# Minibinder variants against acyl-CoA thioesterase

A phenylalanine on a strand of the target, acyl-CoA thioesterase, marked this binding site, its aromatic ring lying among aliphatic and acidic neighbours. The binder was an 84-residue miniprotein. All structures here were computer models, and all binding outcomes were predicted from them rather than measured.

Target sequence: MDRHAGADGHDITFRSRRWVRPEDLNANGSLFGGSLLRWIDEEAAIYAILQLGNPRAVTKFISEIDFVSSAVQGDLIEMGLRATGFGRTSLTMRAEVRNMVSRRSILAIDRIVFVSLDENGSPVPHGYSTITYDRDRLPRHPAEGSGRPAGG

Starting binder: SGARVRLSVEFTDGSILEAVAQGLEADVFLNGKRIIRIRAQNKEDLMAGLRLYFRKLIAITPDPRDREALRSLLRRMLDWIRAN

A model of the two together, with the target as the first chain:
Amino acid sequence: MDRHAGADGHDITFRSRRWVRPEDLNANGSLFGGSLLRWIDEEAAIYAILQLGNPRAVTKFISEIDFVSSAVQGDLIEMGLRATGFGRTSLTMRAEVRNMVSRRSILAIDRIVFVSLDENGSPVPHGYSTITYDRDRLPRHPAEGSGRPAGG
Amino acid sequence: SGARVRLSVEFTDGSILEAVAQGLEADVFLNGKRIIRIRAQNKEDLMAGLRLYFRKLIAITPDPRDREALRSLLRRMLDWIRAN
């Protein structure tokens, strides 16, 4: 039987929520796209760091940015990412922002590519080929050496 | 209107980046290949998308002359979008 990602929650990890506040609005009373892009850019970077285990991950490429619809003051939005490919030194993902309650799409970014870098700024292999839903790829703090296994 | 802007820069290695905007859409081409398209609902969002894209492109551009050329191209694109 062919298994497909089903509901949005399985295909996309919605990692954060944000109230749309008055300071986030443009002159027309809609959520300012600059604020929105800053937020999802940060969330994508955090997601890439979790997937690659490397705080030096940087954006190499962004394709198709589609401002699908507006948000207004008082809306509760959620930002989601899903890894779609692992290269030798890279991670490809898509991003989606939607109204949390109505599920109406607000912003879609088709492809974001991150590259794992070493301390000298050169691309470095990360060794992963599957998505993690945990923090198991981050360096462990020495005091945490006996922490719980991922998945447990 | 149907106004359109096309601006380009040649990098120190000879490659050509071309940015095109019309209406509420923008495309960027590298050596003739489209590398990004931005579709927006208003000018402010189109400009925000371009700012994000160029910030990311500048961050991975090693030559400071090419970085400055990218900043200049972005400024000219944004000025045109505001005016048209």
């Amino acid at each position: 039987m062919d298994r497909h990602a089903g509901a949005d929650g399985h295909d996309i990890t919605f990692r954060s929520r944000r109230w749309v506040r008055p300071e986030d609005l443009n002159a027309n009373g809609s959520l300012f796209g600059g604020s929105l892009l800053r937020w999802i850019d940060e969330e994508a970077a955090i997601y890439a760091i979790l997937q690659l285990g490397n705080p030096r991950a940087v954006t190499k490429f962004i394709s198709e940015i589609d401002f699908v619809s507006s948000a207004v003051q008082g809306d509760l939005i959620e930002m989601g990412l899903r890894a779609t490919g692992f290269g030798r030194t890279s991670l490809t993902m898509r991003a989606e922002v939607r109204n949390m309650v109505s599920r109406r799409s607000i912003l879609a970014i088709d492809r974001i590519v991150f590259v794992s870098l070493d301390e000298n700024g050169s691309p470095v292999p990360h060794g992963y080929s599957t998505i993690t839903y945990d923090r198991d790829r981050l360096p462990r703090h020495p005091a945490e050496g006996s922490g719980r296994p991922a998945g447990g | 209107s149907g106004a359109r802007v096309r601006l380009s820069v040649e990098f120190t290695d000879g490659s050509i980046l071309e940015a095109v905007a019309q209406g509420l859409e923008a495309d960027v081409f590298l050596n003739g290949k489209r590398i990004i398209r931005i579709r927006a609902q208003n000018k402010e969002d189109l400009m925000a998308g371009l700012r994000l894209y160029f910030r990311k492109l500048i961050a991975i551009t090693p030559d400071p002359r090419d970085r400055e050329a990218l900043r200049s191209l972005l400024r000219r694109m944004l000025d045109w979008i505001r005016a048209n």

The binder's fourth strand paired with the backbone of target Ile65 and Phe67, while its first helix lay against target Leu37 and Ile62 and formed salt bridges to target Asp41. Each trial made replacements in the best binder so far, called the baseline, and was compared with it.

## Leu52 to Met

This variant's predicted engagement with the target remained about steady. Methionine rested against target Leu37 and Ile62 as leucine had, suggesting that either hydrophobic side chain suited this helix position. The baseline kept leucine.

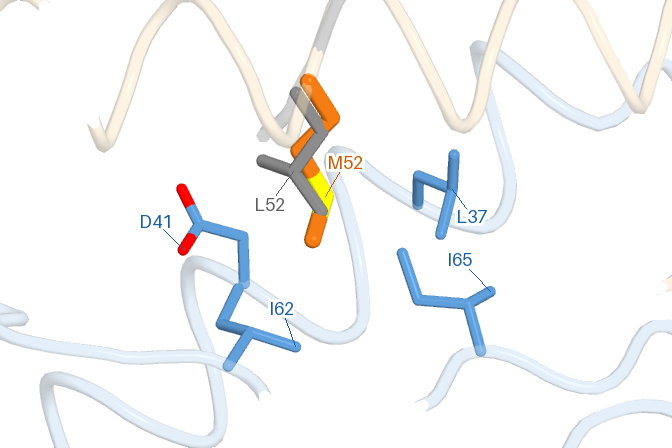
Leu52 to Met near target Leu37 and Ile62, with the old side chain gray, the new one orange and target residues blue. These views use one predicted model apiece and draw its polar contacts as dashes; only those that persist from model to model count as bonds in the text.

## Gly49 to Tyr

With this replacement, recognition of the target was predicted to deteriorate sharply. The helix glycine had only grazed target Leu37 and Ile65, and the variant could not be placed reliably. A bulky ring probably did not fit there, and glycine stayed.

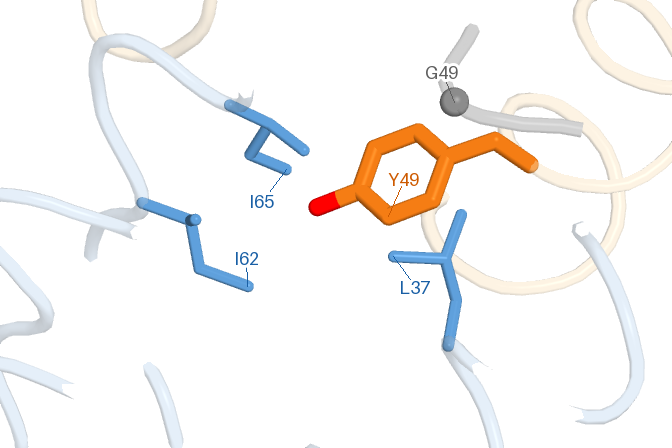
Gly49 to Tyr near target Leu37, Ile62 and Ile65.

## Ser15 to Asp and Gln41 to Arg

This pair seemed not to matter for modelled binding and was not kept. Position 15, on the second strand, made no lasting target contact in either form. Loop residue Gln41 had hydrogen-bonded to the backbone of target Phe67 and Val68; arginine kept the Val68 bond and leaned on target Phe67 and Ser69.

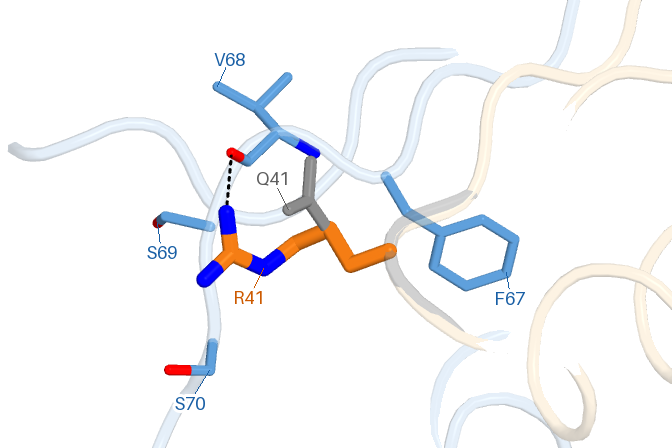
Gln41 to Arg beside target Phe67, Val68 and Ser69.

## Gln41 to Arg

In the predictions, this replacement alone appeared neutral. Arginine traded glutamine's hydrogen bonds for contact with target Phe67 and Ser69, and binder Arg34 lost its salt bridge to target Glu64. The new packing may have offset those losses. The baseline stood.

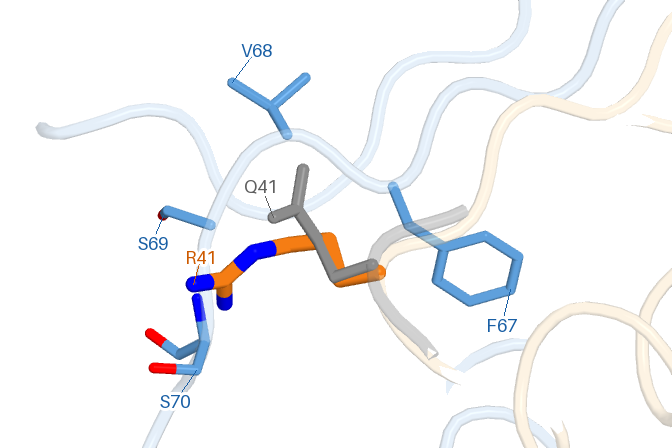
Gln41 to Arg with target Phe67 through Ser70.

## Arg37 to Met and Leu52 to Lys

Predicted binding went down steeply, and the pair was dropped. Arg37 had paired through its backbone with target Ile65, and Leu52 had covered target Leu37 and Ile62, but the variant found no dependable placement. Burying lysine's charge in that hydrophobic patch was a plausible cause, although neither replacement was tested alone.

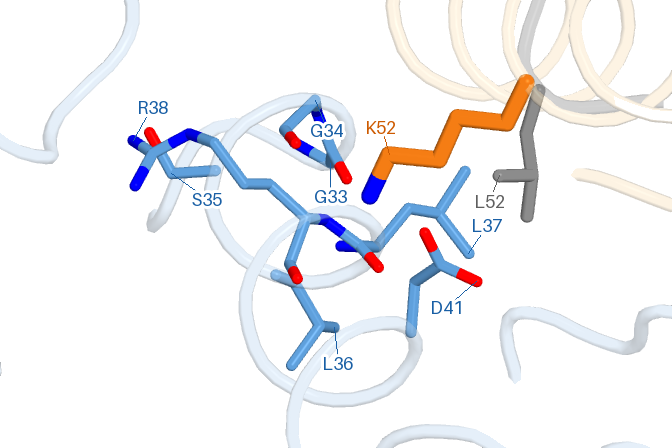
Leu52 to Lys, laid onto the earlier design's pose, near target Leu37 and Asp41.

## Asp45 to Gln

This variant's engagement with the target was predicted to intensify. Helix position 45 still touched target Phe67 but gave up its hydrogen bond to the backbone of target Gly33. Binder Glu44 now bonded to the backbone of target Gly33 and Gly34, and binder Ile35 met target Phe61. Removing an adjacent negative charge may have let Glu44 settle there. The variant became the baseline.

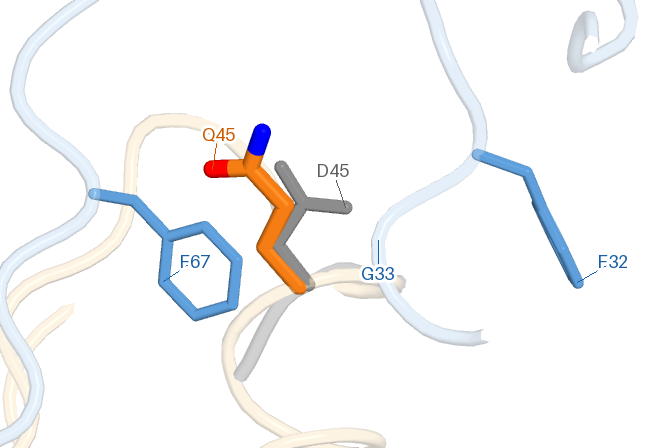
Asp45 to Gln near target Phe32, Gly33 and Phe67.

## Ile36 to Leu and Glu44 to Arg

With these replacements, recognition was expected to deteriorate greatly. On the strand, Leu36 kept isoleucine's contacts with target Ile62 and Ile65 but not Ser63. Arg44 lost glutamate's hold on target Phe32, Gly33 and Gly34 and merely skimmed target Asn26 and Ala27. Arginine's side chain cannot accept hydrogen bonds from backbone amides, which may have contributed. Neither replacement was kept.

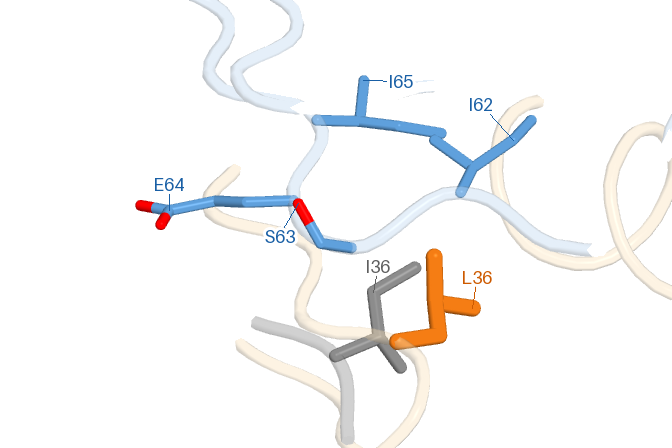
Ile36 to Leu beside target Ile62 through Ile65.

## Ile35 to Tyr and Ala48 to Leu

This pair seemed to hurt modelled binding badly and was discarded. Strand residue Ile35 had touched target Phe61, and helix residue Ala48 had sat against target Gly33. The variant's position on the target was uncertain, and either larger side chain could have crowded the interface.

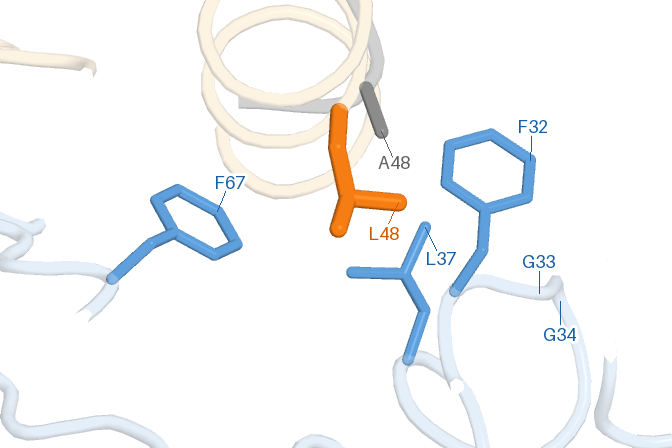
Ala48 to Leu near target Gly33, Gly34 and Leu37.

## Ile36 to Val and Leu52 to Gln

In the models, this pair appeared to compromise binding. Val36 left target Ile62 and Ile65, touching target Phe61 and Ser63. Gln52 stayed against target Leu37 and Ile62 and hydrogen-bonded to target Asp41, while binder Arg39 lost its salt bridge to target Glu64. The new bond perhaps could not repay that loss and the reduced hydrophobic contact. The baseline was unchanged.

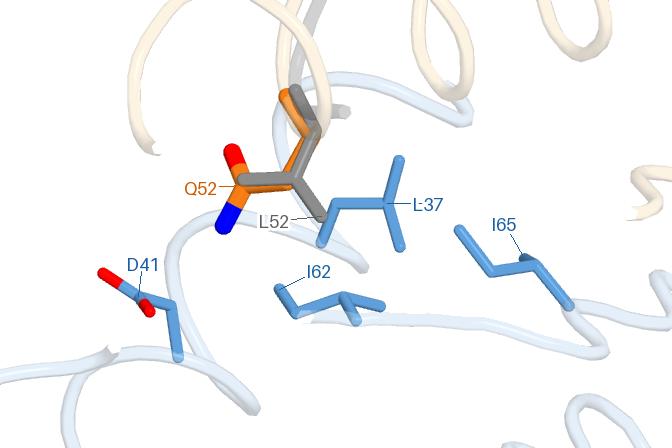
Leu52 to Gln near target Leu37, Asp41 and Ile62.

## Glu44 to Leu

Computed binding went down sharply, so glutamate stayed. Leucine only brushed target Asn26, abandoning the contact with target Phe32 and the bonds to target Gly33 and Gly34. This lone replacement suggested that the target backbone there needed a hydrogen-bond acceptor, which a hydrocarbon side chain could not supply.

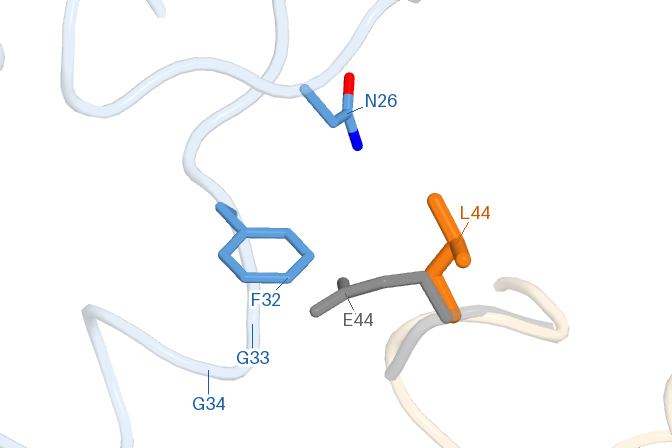
Glu44 to Leu near target Asn26, Phe32, Gly33 and Gly34.

## Ile36 to His

The variant's modelled engagement intensified. Histidine kept isoleucine's contact with target Ile62 and Ile65 and added a hydrogen bond to the Ile62 backbone, so its ring may have helped by both packing and bonding. Nearby, binder Arg37 met target Glu64, binder Ile38 shifted from target Ile65 to Phe67, and binder Ile35 loosened from target Phe61. His36 was carried forward.

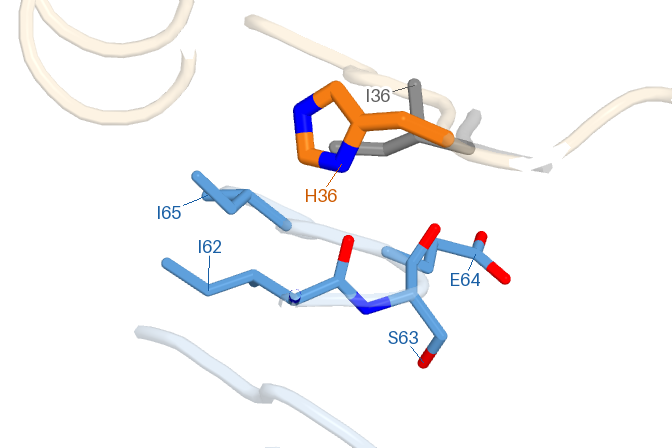
Ile36 to His beside target Ile62, Ser63 and Ile65.

## Ile35 to Lys and Glu44 to His

With this pair, recognition was predicted to deteriorate. Lys35 rested on target Phe61, which isoleucine had only grazed, but His44 lost the bonds to target Gly33 and Gly34 and scarcely reached target Phe32. That fitted a preference for glutamate, though the two effects could not be separated. Both were set aside.

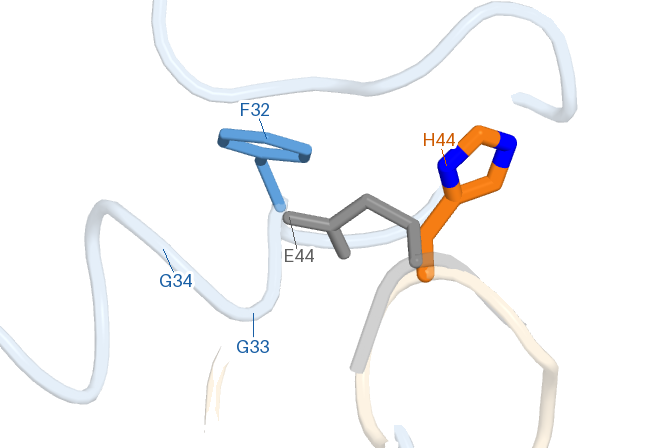
Glu44 to His near target Phe32, Gly33 and Gly34.

## Val5 to Thr

This replacement seemed not to matter for predicted binding. Neither of these similarly shaped residues held a target contact from the first strand, which probably explained the indifference. Valine remained.

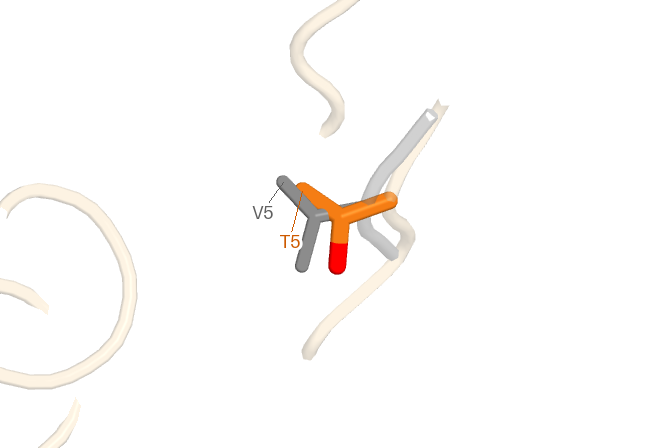
Val5 to Thr, with no target residue close enough to draw.

## Val9 to Ile and Pro62 to Glu

By prediction, this pair appeared neutral. Binder positions 9, in the first strand, and 62, in a loop, had no persistent contact with the target before or after. Neither replacement was adopted.

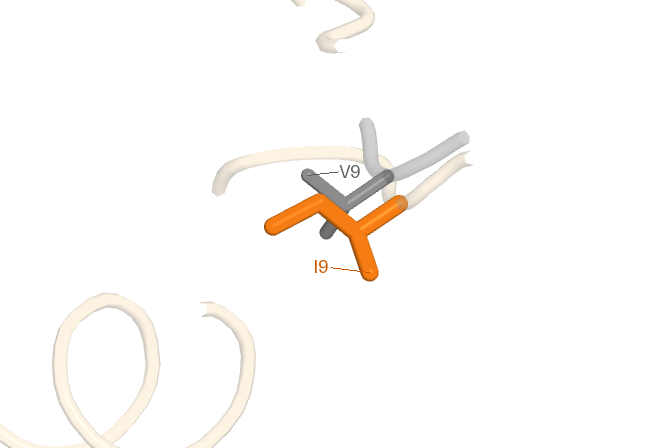
Val9 to Ile, with no target residue near enough to show.

## Ile35 to Ala and Ala48 to Met

Expected binding went down greatly, and the baseline stood. Ile35 had lightly touched target Phe61 through Ser63, as Ala48 had target Gly33, Gly34 and Leu37. The variant had no reliable bound arrangement. As with leucine earlier, bulk at position 48 may have pushed the helix away, but position 35 changed in both trials too.

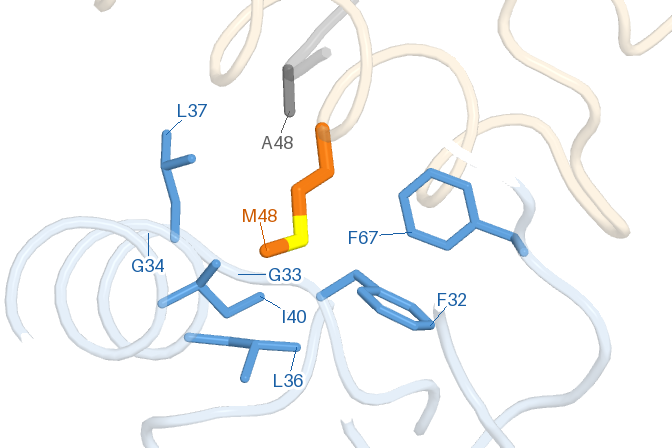
Ala48 to Met near target Gly33, Gly34 and Leu37.

## Ile38 to Thr and Leu57 to Lys

This variant's engagement was computed to intensify, and it became the baseline. On the strand, Thr38 lay against target Phe67 as isoleucine had, and helix position 57 had no stable target contact either way. Binder His36 lost its packing against target Ile62. These contacts did not explain the gain, and neither replacement could be credited alone.

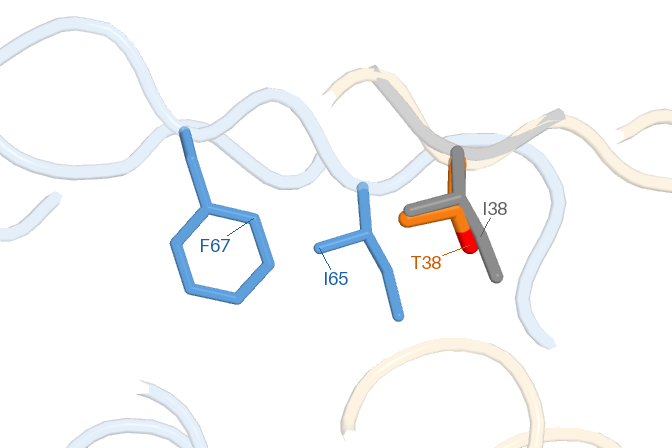
Ile38 to Thr beside target Ile65 and Phe67.

## Arg39 to Leu

With leucine here, recognition was expected to deteriorate. The strand kept its backbone bonds to target Ile65 and Phe67 and its contact with target Asp66, but the salt bridge to target Glu64 disappeared. This acidic stretch apparently favored a positive partner, and arginine stayed.

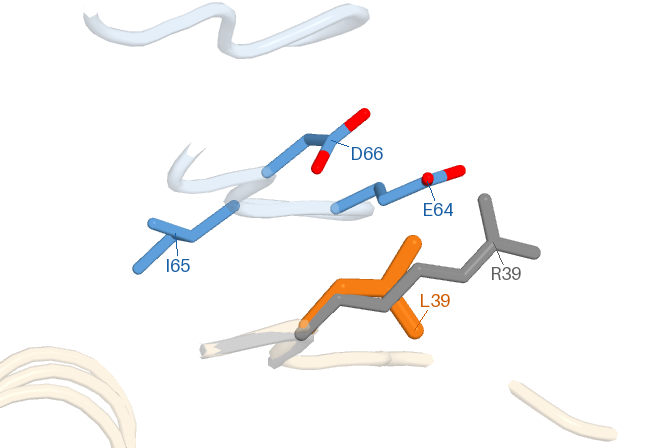
Arg39 to Leu beside target Glu64, Ile65 and Asp66.

## Arg39 to Lys

This replacement seemed to make little difference to computed binding. Lysine preserved the backbone pairing and the salt bridge to target Glu64, and also bridged to target Asp66. Positive charge therefore seemed more important than arginine's shape. The baseline kept arginine.

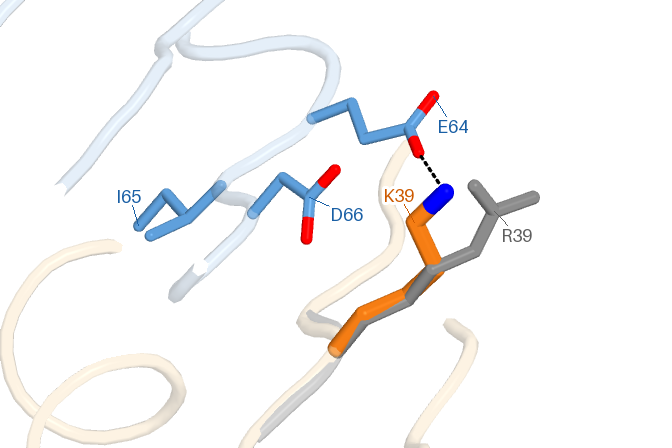
Arg39 to Lys beside target Glu64, Ile65 and Asp66.

## The best design and what the predictions favored

The best design carried Asp45 to Gln, Ile36 to His, Ile38 to Thr and Leu57 to Lys. Its predicted binding ranked far above that of the start, and its interface was modelled with confidence.

Final binder: SGARVRLSVEFTDGSILEAVAQGLEADVFLNGKRIHRTRAQNKEQLMAGLRLYFRKKIAITPDPRDREALRSLLRRMLDWIRAN

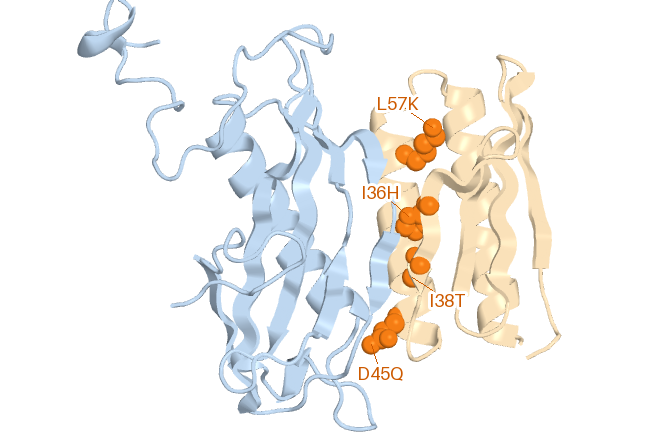
The final complex, with the target pale blue, the binder pale orange and side chains that differ from the start as orange spheres.

The predictions favored a binder strand paired, through positions 37 and 39, with the backbone of target Ser63, Ile65 and Phe67. They preferred histidine at 36, bonding to the backbone of target Ile62, and arginine or lysine at 39, facing target Glu64. Binder Thr38, Gln41 and Gln45 gathered around target Phe67.

On the binder helix, they favored glutamate at 44 for the backbone of target Gly33 and Gly34, glutamine over aspartate at 45, and leucine or methionine at 52 for target Leu37 and Ile62. Binder Arg55 and Lys56 formed salt bridges to target Asp41 but were never varied.

The predictions argued against replacing Glu44, removing the charge at 39 or putting a large ring at 49. Bulk at 48 and polar or charged side chains at 52 also looked unfavorable, although that evidence came only from paired replacements.